# Mutating an antibody Fv against NAD kinase

The target was NAD kinase (nadK) from Syntrophomonas wolfei subsp. wolfei.

Target sequence: MKIILVNNRFKENTEKKAQEIAGQLSALNVEVIIDNGLDEPYAGTVDFIMVLGGDGTMLRAARRYGQRAIPVLGVNMGTVGFLSNIEINELAEYLPLILREEYSLEARMMLEVAVFQQQSLLTRVFCLNELLLRSNSPRMLSFALEISGQKLEPYRGDGLIVSTTTGSTAYSLSAGGPIADPQLDAFIVTPVASHIINKRPLVVSPEREISLHLLEEREAIIGIDGQIKMDFGAENRVLIKRAPHPLLMVNLKAKPFFTSIDRSLQRQ

Starting Fv, with heavy (H:) and light (L:) chains each numbered sequentially: VH: QVQLVESGGGVVQPGRSLRLSCTASGFTFSSYGVHWVRQAPGKGLEWVAAISYEGSNKYYAESVKGRFTISRDNSKNILFLQMDSLRLEDTAVYYCAKDTLWFGKSSYGMDVWGQGTLVTFSS VL: DIQMTQSPSSVSASVGDRVTITCRASQGISSWLAWYQQKPGKAPKLLIYAASSLQSGVPSRFSGSGSGSDFTLTISSLQPEDFATYYCQQANSFPLTFGGGTKVEHK

A model of the two together, with the target as the first chain:
């Protein structure tokens, strides 16, 4: 059995804990690959991915490995999040079930994002939470949104978020989008500081194709999961689709989504 | 160089058929919707038909519906217009044009045009 | 079908003049209007799309305005190369339709 152990090198105690878990797994004849974010993603065949950390570490793991149909377990290291399933102090209790593959999987939709300059593909990335288009200057953007060939009235404002249902509790929520059940497949399209009063968030079928481009020369940025950014201008276009494969999240311990929402809302 | 070149125009008899072709180069043809637009001598522009980037959506002006068929071969970068049951009022220069909308199933504007091919009738 | 009415049908103007061409849709088309320039014997050239967005390579003396049903193309200071026929075209819904054209002629 071969496992990737994903951590964030810069979080206190995550590197030490990753070495301890790798040692325990090696004693059980399990081969461990540590991904601390410094090297290229491991390209070989693996059976399981264990993420040590918060939602940000899970987002990186999802972008690196989410299209490979590998089970991914989120292990919380002490901060409250939406993407962990068990706590670090529970890992020893659940380890036998992991090794015997006695767990269920929950599919989480991902976005496929293709960015073009004129007619040429610049990059294609996958993300778990959202794409953000935003202004990179004091001036607002004027931009076009098309959903499966249907043009909406031009948008004017600071930007737009296209998120998954998993991403509905991230930046989309802060921008006024709805909280969505992450078991649903959908796009959530949320305007950012719109100057057009009637631009409401939209919930869109995952079978739609979404495209964005600027209607005027402006400096803008595309952000991916809040962790990757790139410049975006009038000669660029972005196409967003449902990714070919969902993230396969491991479920060992019941963790009701709606209970987590109540706790987060009370803290606001 | 981004280019569209029409061919297949000529002199025909009323009631006959003609097939126009438009060859694209210098851009990713399969990423854009394309149109046929015609212009009768001394007259204005008339939109004729459009086809989406992947070929699944086809649209026609009422004046040609049921007589003309638009199609595309993305592997060869060719747009076609099959014109059946031709009438004298179909006399025009026929242009092909690329929509500016990337991966669109609608239209924003036609940013690249061919030079046109003339369709006329013998008396 | 959406009817597009252009006015005037022709304009006599001199180099340096401000030229205004109007286009009216028979029903609302939001901002989905394009403007084209055509010279004799040539294919049309896209000037403006989405009512006010200037196509790449088009001089800034051309501008478009309007939304809903009423639209305007303005040439702020006419140049010798601007003598041509101008067409509006709605891109709101199929079938797409053009205006009747406006010929801008040398006075």
């Amino acid at each position: 059995m071969k496992i990737i152990l994903v951590n964030n090198r810069f979080k206190e105690n995550t590197e030490k804990k990753a070495q301890e878990i790798a040692g325990q797994l090696s004693a059980l004849n399990v081969e461990v690959i540590i991904d601390n974010g410094l090297d290229e993603p491991y390209a070989g065949t693996v059976d399981f991915i264990m993420v040590l950390g918060g939602d940000g570490t899970m987002l990186r793991a999802a972008r690196r490995y989410g299209q490979r149909a590998i089970p991914v377990l989120g292990v919380n290291m002490g901060t409250v999040g939406f993407l962990s399933n068990i706590e670090i102090n529970e890992l020893a209790e659940y380890l036998p079930l992991i090794l015997r593959e006695e767990y269920s999987l929950e599919a989480r939709m991902m976005l496929e994002v293709a960015v073009f300059q004129q007619q040429s593909l610049l990059t294609r990335v996958f993300c778990l939470n959202e794409l953000l288009l935003r202004s990179n200057s004091p001036r607002m953007l004027s931009f076009a949104l098309e959903i499966s060939g249907q043009k909406l009235e031009p948008y004017r404002g600071d930007g737009l978020i296209v998120s998954t249902t998993t991403g509905s509790t991230a930046y989309s929520l802060s921008a006024g989008g709805p909280i969505a059940d992450p078991q649903l497949d959908a796009f959530i399209v949320t305007p950012v500081a719109s100057h057009i009063i009637n631009k409401r968030p939209l919930v869109v079928s995952p079978e739609r194709e979404i495209s964005l481009h600027l209607l005027e020369e402006r400096e803008a940025i595309i952000g991916i999961d809040g962790q990757i950014k790139m410049d975006f201008g009038a000669e660029n276009r972005v196409l967003i689709k449902r990714a070919p494969h969902p993230l396969l999240m491991v479920n060992l311990k019941a963790k009701p989504f709606f209970t987590s929402i109540d706790r987060s809302l009370q803290r606001q | 160089q981004v280019q569209l070149v029409e061919s297949g125009g000529g002199v025909v008899q009323p009631g006959r058929s003609l097939r126009l072709s438009c060859t694209a180069s210098g851009f990713t043809f399969s990423s854009y919707g394309v149109h046929w637009v015609r212009q009768a001598p001394g007259k204005g522009l008339e939109w004729v038909a459009a086809i989406s980037y992947e070929g699944s959506n086809k649209y026609y002006a009422e004046s040609v519906k049921g007589r003309f068929t638009i199609s595309r071969d993305n592997s060869k970068n060719i747009l076609f217009l099959q014109m059946d049951s031709l009438r004298l009022e179909d006399t025009a220069v026929y242009y092909c044009a690329k929509d500016t909308l990337w991966f669109g199933k609608s239209s924003y504007g036609m940013d690249v045009w061919g030079q046109g091919t003339l369709v006329t009738f013998s008396s | 079908d959406i009817q597009m009415t252009q006015s005037p049908s022709s304009v006599s103007a001199s180099v340096g003049d401000r030229v205004t061409i109007t286009c009216r849709a028979s029903q609302g088309i939001s901002s989905w209007l394009a403007w084209y320039q055509q010279k004799p014997g040539k294919a049309p050239k896209l000037l403006i799309y989405a009512a006010s967005s200037l196509q790449s390579g088009v001089p800034s003396r051309f501008s478009g305005s309007g939304s809903g049903s009423d639209f305007t193309l303005t040439i702020s200071s006419l140049q010798p190369e601007d003598f041509a026929t101008y067409y509006c075209q709605q891109a709101n819904s199929f079938p797409l339709t053009f205006g009747g054209g406006t010929k801008v002629e040398h006075k």

All structures and outcomes here were computed rather than measured, so real binding may differ.

## The heavy-chain loops and CDR-L2

Carrying H:Lys105Arg and H:Ser106Asp, the first mutant was predicted to attach just as poorly as the starting design. The pair kept one positive charge in CDR-H3 and added a negative one beside it. Neither design could be placed reliably on the target, and the mutations were dropped.

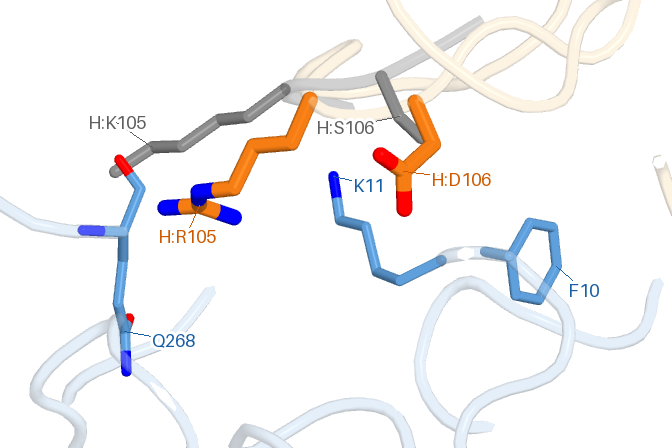
H:Lys105Arg and H:Ser106Asp with target Phe10, Lys11 and Gln268, the old binder overlaid on the new pose (old side chains gray, new ones orange, target residues blue). In every panel, a dashed line is a polar contact in that particular model; the discussion ignores those that don't recur across predictions.

The H:Tyr53Arg mutant was expected to associate as weakly as the start. Trading an aromatic ring in CDR-H2 for a long, positive side chain left the binding position uncertain, so tyrosine stayed.

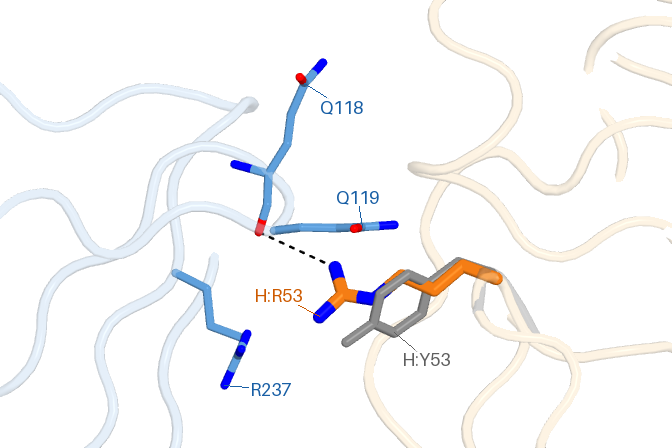
H:Tyr53Arg, overlaid in the new pose, with target Gln118, Gln119 and Arg237.

For H:Ser31Gln with L:Ser52Arg, predicted affinity stayed at the same low level. Longer polar side chains in CDR-H1 and CDR-L2 produced no dependable contacts, and both serines were retained.

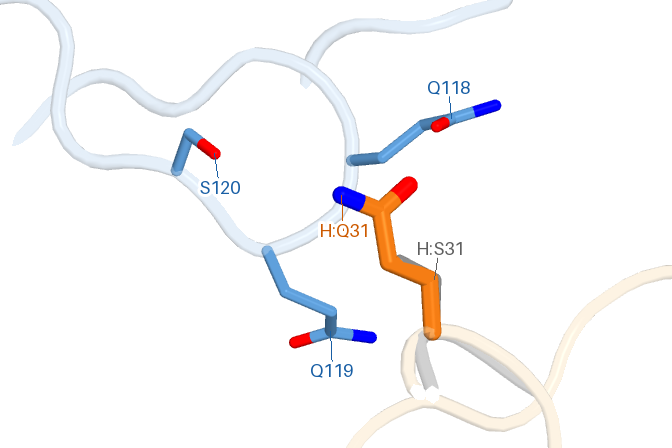
H:Ser31Gln, overlaid in the new pose, with target Gln118, Gln119 and Ser120.

Computed affinity following H:Glu54Asp, H:Lys105Glu and L:Ser52Thr turned out unchanged. These shortened an acid in CDR-H2, reversed a charge in CDR-H3 and added a methyl group in CDR-L2. There was still no credible complex to interpret, and the start remained the best design so far.

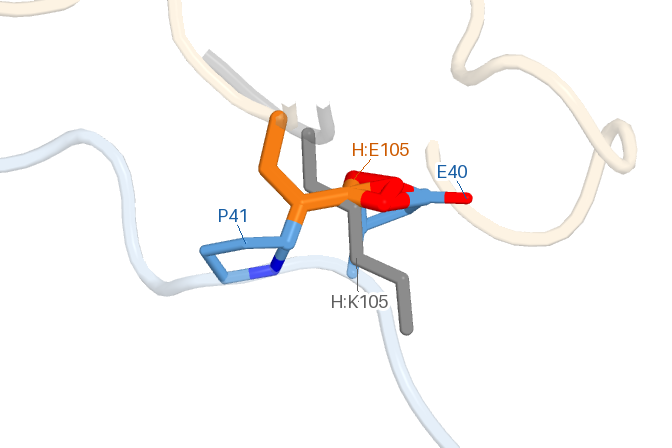
H:Lys105Glu, overlaid in the new pose, with target Glu40 and Pro41.

## CDR-H3 and its neighbours

The predicted affinity conferred by H:Gly104Ser far exceeded that of the start. The Fv now took up a defined position, with the new CDR-H3 serine hydrogen bonding to Glu146 on a target strand. A hydroxyl is a good donor for a carboxylate, and glycine has no side chain to offer. Serine also restricts the backbone more, so it may have steadied the loop. This mutant became the best design so far.

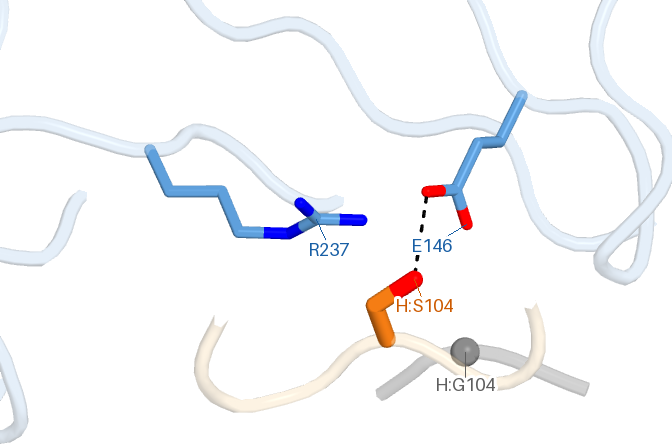
H:Gly104Ser with target Glu146 and Arg237.

The combination of H:Tyr32Phe, H:Leu101Ile and L:Ser53Thr was flagged for a large predicted loss of affinity. Beforehand, H:Tyr32 in CDR-H1 had rested against target Gln119 and hydrogen bonded to it. H:Leu101 had lain against target His213 and Arg237, while L:Ser53 grazed target Leu215. The mutant no longer docked convincingly. The missing hydroxyl or the altered branching might have mattered, but their effects could not be separated, and the set was discarded.

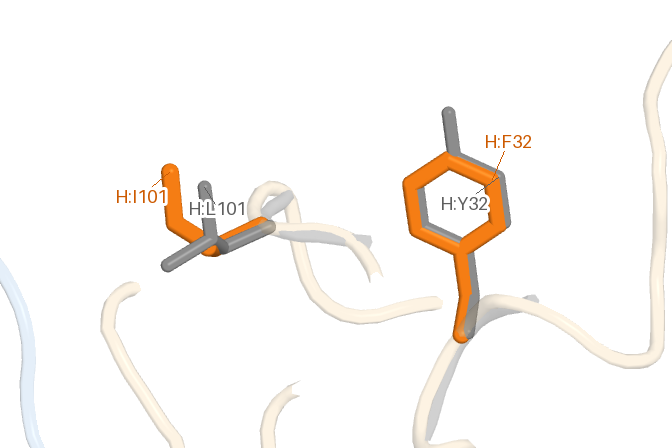
H:Leu101Ile and H:Tyr32Phe, with the old binder overlaid on the new pose.

With H:Phe103Met and H:Lys105Arg, the binder was expected to attach far less firmly than the best design so far. H:Phe103 had packed against target Phe116 and made a backbone hydrogen bond to target Arg237, whereas H:Lys105 only brushed target Glu146 and Gly149. No reliable placement survived. Losing the contact between two aromatic rings seemed the likelier cause, although neither mutation was tested alone. Both were dropped.

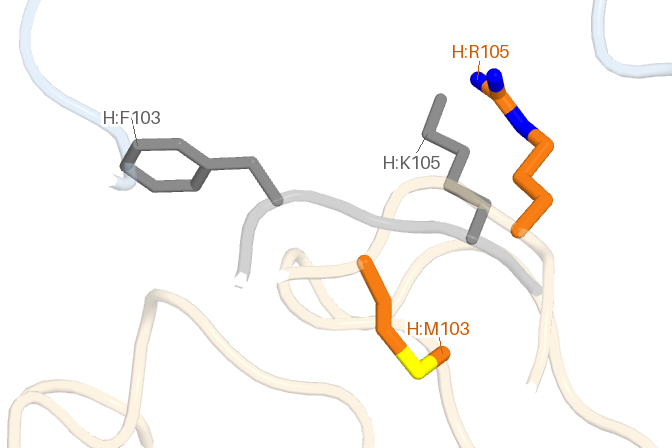
H:Phe103Met and H:Lys105Arg, with the old binder overlaid on the new pose.

The mutant with L:Ser52Arg and L:Ser53Thr was predicted to associate about as readily as the best design so far. L:Thr53 turned a glancing contact with target Leu215 into a hydrogen bond to its backbone. However, L:Arg52 put a positive charge near target Arg156, where serine had made no lasting contact. Elsewhere, H:Phe103 gained packing against target Leu239 but lost its backbone bond to Arg237, and H:Ser106 met target Gly149. Gains and losses may have cancelled, and the pair was not kept.

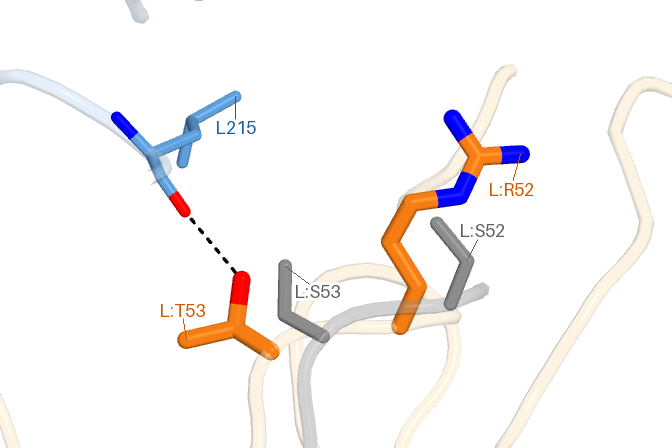
L:Ser52Arg and L:Ser53Thr with target Leu215.

## Around the target's Gln118 and Gln119

For the H:Trp102Tyr mutant, predicted affinity rose relative to the best design so far. Tryptophan had leaned on the target loop residues Gln118 and Gln119. Tyrosine kept those contacts and also packed against Phe116 and Arg237 on the target's strands. Its side chain hydrogen bonded to the target backbone at Gln118, Glu235 and Arg237, and its own backbone bonded to Arg237.

The smaller ring probably fitted better while delivering a hydroxyl, which can both donate and accept hydrogen bonds, to the target's main chain. The mutation was carried forward alongside H:Gly104Ser.

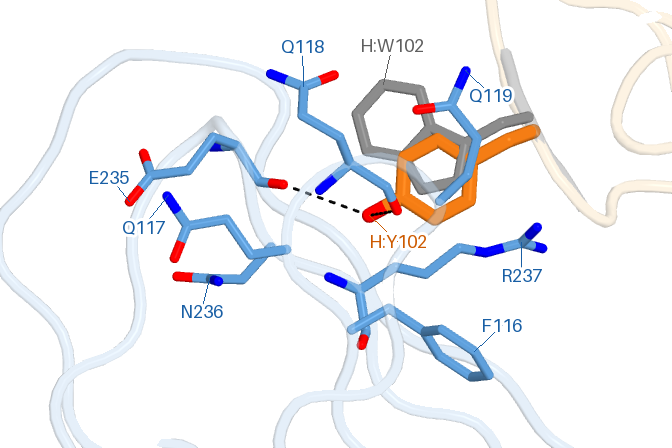
H:Trp102Tyr with target Phe116 to Gln119 and Glu235 to Arg237.

Modelled affinity following H:Tyr102Ser came out lower. Serine still bonded to the backbone of target Gln118, touched Gln119 and kept the main-chain bond to Arg237. It gave up packing against target Phe116, Gln118 and Arg237, along with the side-chain bonds to Glu235 and Arg237. Nearby contacts shifted too, with H:Leu101 leaving target Arg237 and H:Phe103 reaching target Leu239. A hydroxyl without the ring's reach and surface was apparently not enough, so tyrosine stayed.

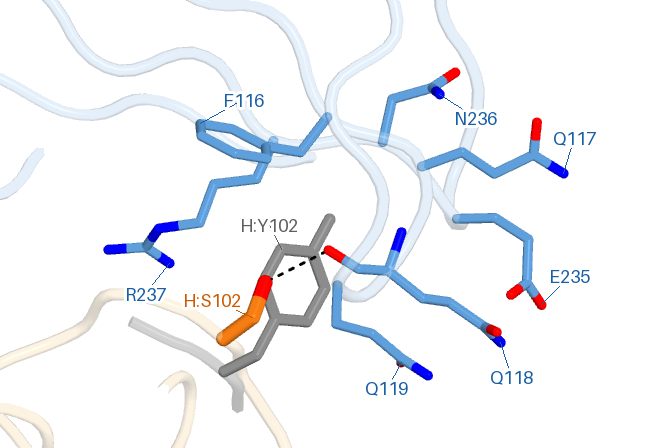
H:Tyr102Ser with target Phe116 to Gln119 and Glu235 to Arg237.

The expected affinity conferred by H:Tyr32Phe and L:Ser53Thr roughly equalled that of the best design so far. Phenylalanine kept the packing against target Gln119 without the hydrogen bond. L:Ser53 had by now been bonding to the backbone of target Leu215, which threonine only skimmed. H:Ser31 also lost contact with target Gln119, as did H:Tyr102 with target Phe116. Neither lost hydrogen bond seemed essential in this background, but the pair offered no advantage and was left out.

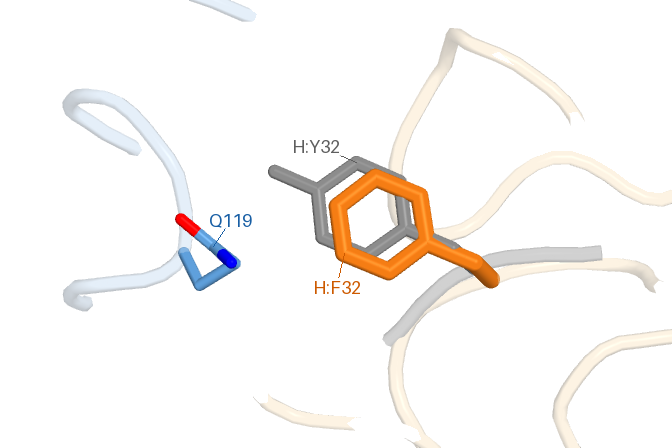
H:Tyr32Phe with target Gln119.

Pairing H:Ser31Asn with L:Ser53Thr brought a predicted loss of affinity. Asparagine hydrogen bonded to target Gln119 where serine had simply packed, and threonine preserved the bond to the target's Leu215 backbone. H:Lys105 even gained a salt bridge with target Glu209, and H:Phe103 reached target Leu239. Meanwhile, L:Ser30 and L:Ser31 in CDR-L1 came away from target Glu153 and Pro154, respectively. That lost packing may have outweighed the new polar contacts, which often add little when exposed to water. Neither mutation was kept.

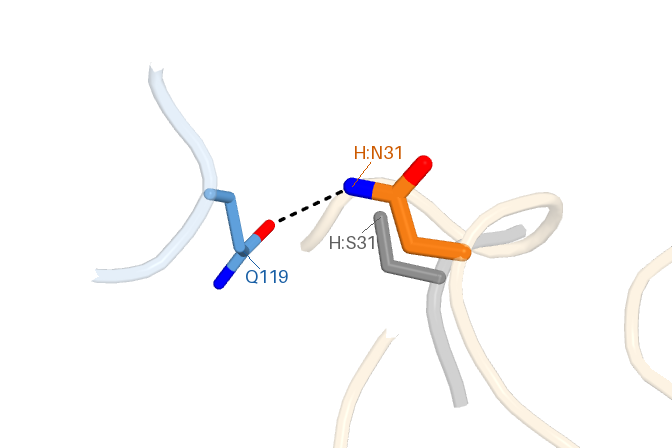
H:Ser31Asn with target Gln119.

## CDR-H3 beside the target's Arg237

Carrying H:Val34Met, H:Leu101Ile and L:Ser52Arg, the binder was predicted to attach more firmly than the best design so far. Isoleucine sat against target His213 and Arg237, just as leucine had. The other two positions, in CDR-H1 and CDR-L2, had no persistent target contact before or after, and H:Ser31 lost its packing against target Gln119. The contacts therefore did not explain the gain. Better internal support for the loops was one possibility, but no single mutation could be credited. All three were carried forward.

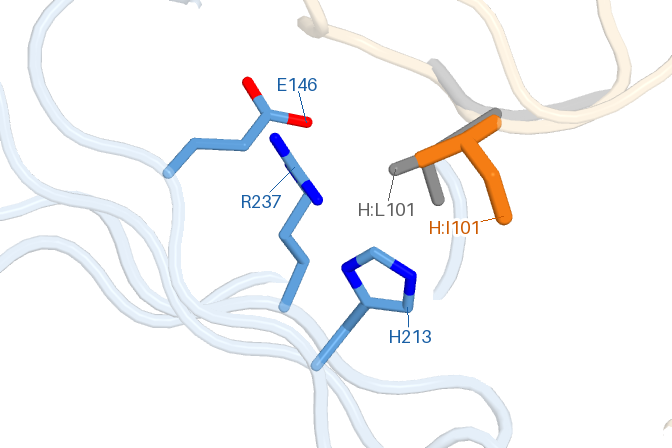
H:Leu101Ile with target Glu146, His213 and Arg237.

The H:Tyr102Met mutant was expected to associate less readily than the best design so far. Methionine retained packing against target Phe116, Gln118 and Arg237, plus the main-chain bond to Arg237. It lost the Gln119 contact and all of the hydroxyl's hydrogen bonds. H:Thr28 picked up bonds to target Gln119 while H:Tyr32 lost its own. In the light chain, L:Ser30 left target Glu153, and L:Trp32 lost its bond to the target's Leu152 backbone. Hydrophobic bulk alone appeared insufficient here, and tyrosine was retained.

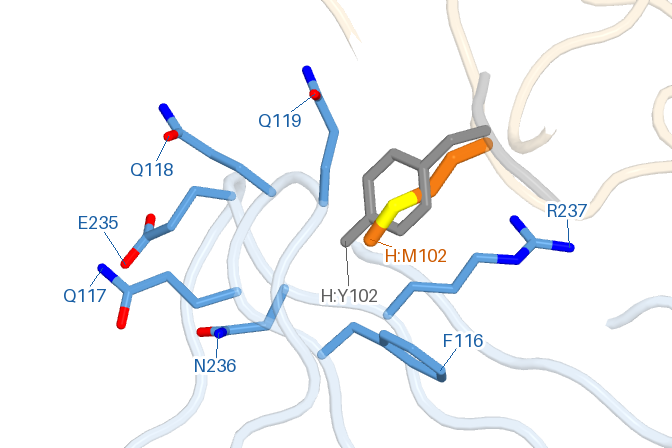
H:Tyr102Met with target Phe116 to Gln119 and Glu235 to Arg237.

## The whole interface

The best design overall combined H:Val34Met, H:Leu101Ile, H:Trp102Tyr, H:Gly104Ser and L:Ser52Arg. It was predicted to bind far better than the start, with moderate confidence in the modelled interface.

Final sequences: VH: QVQLVESGGGVVQPGRSLRLSCTASGFTFSSYGMHWVRQAPGKGLEWVAAISYEGSNKYYAESVKGRFTISRDNSKNILFLQMDSLRLEDTAVYYCAKDTIYFSKSSYGMDVWGQGTLVTFSS VL: DIQMTQSPSSVSASVGDRVTITCRASQGISSWLAWYQQKPGKAPKLLIYAARSLQSGVPSRFSGSGSGSDFTLTISSLQPEDFATYYCQQANSFPLTFGGGTKVEHK

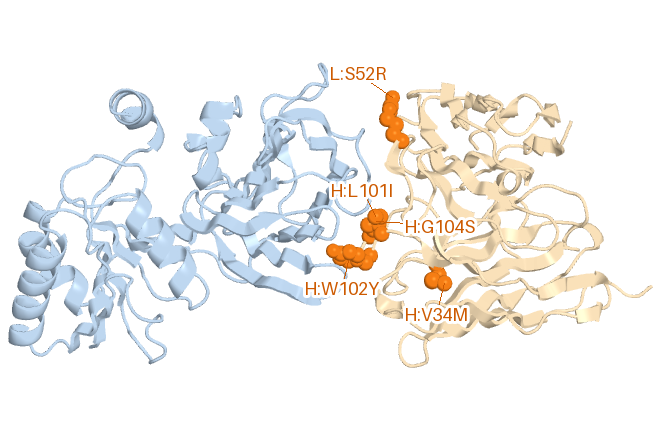
The final complex, with the target pale blue, the binder pale orange and the side chains that differ from the start as orange spheres.

The predictions favored an interface built around CDR-H3. The clearest preferences were a small hydrogen bond donor at H:104, facing target Glu146, and tyrosine at H:102, combining ring packing with bonds to the target backbone. Beside them, a branched aliphatic residue at H:101 covered target His213 and Arg237, and an aromatic ring at H:103 met target Phe116.

Other contacts came from positions that were never varied. H:Tyr108 lay across target Ala144, Glu146, Lys151 and His213, while L:Trp32 covered target Lys151, Leu152 and Pro154. At the edges, a ring at H:32 against target Gln119 and a small hydroxyl residue at L:53 near target Leu215 tolerated conservative swaps once H:Tyr102 was present.

The predictions argued against glycine at H:104, against tryptophan, serine or methionine at H:102 and, less certainly, against removing the H:Phe103 ring or loosening CDR-L1. They also favored checking combinations in context: H:Tyr32Phe, H:Leu101Ile and L:Ser53Thr fared very badly together, yet each later appeared in a neutral or improved mutant.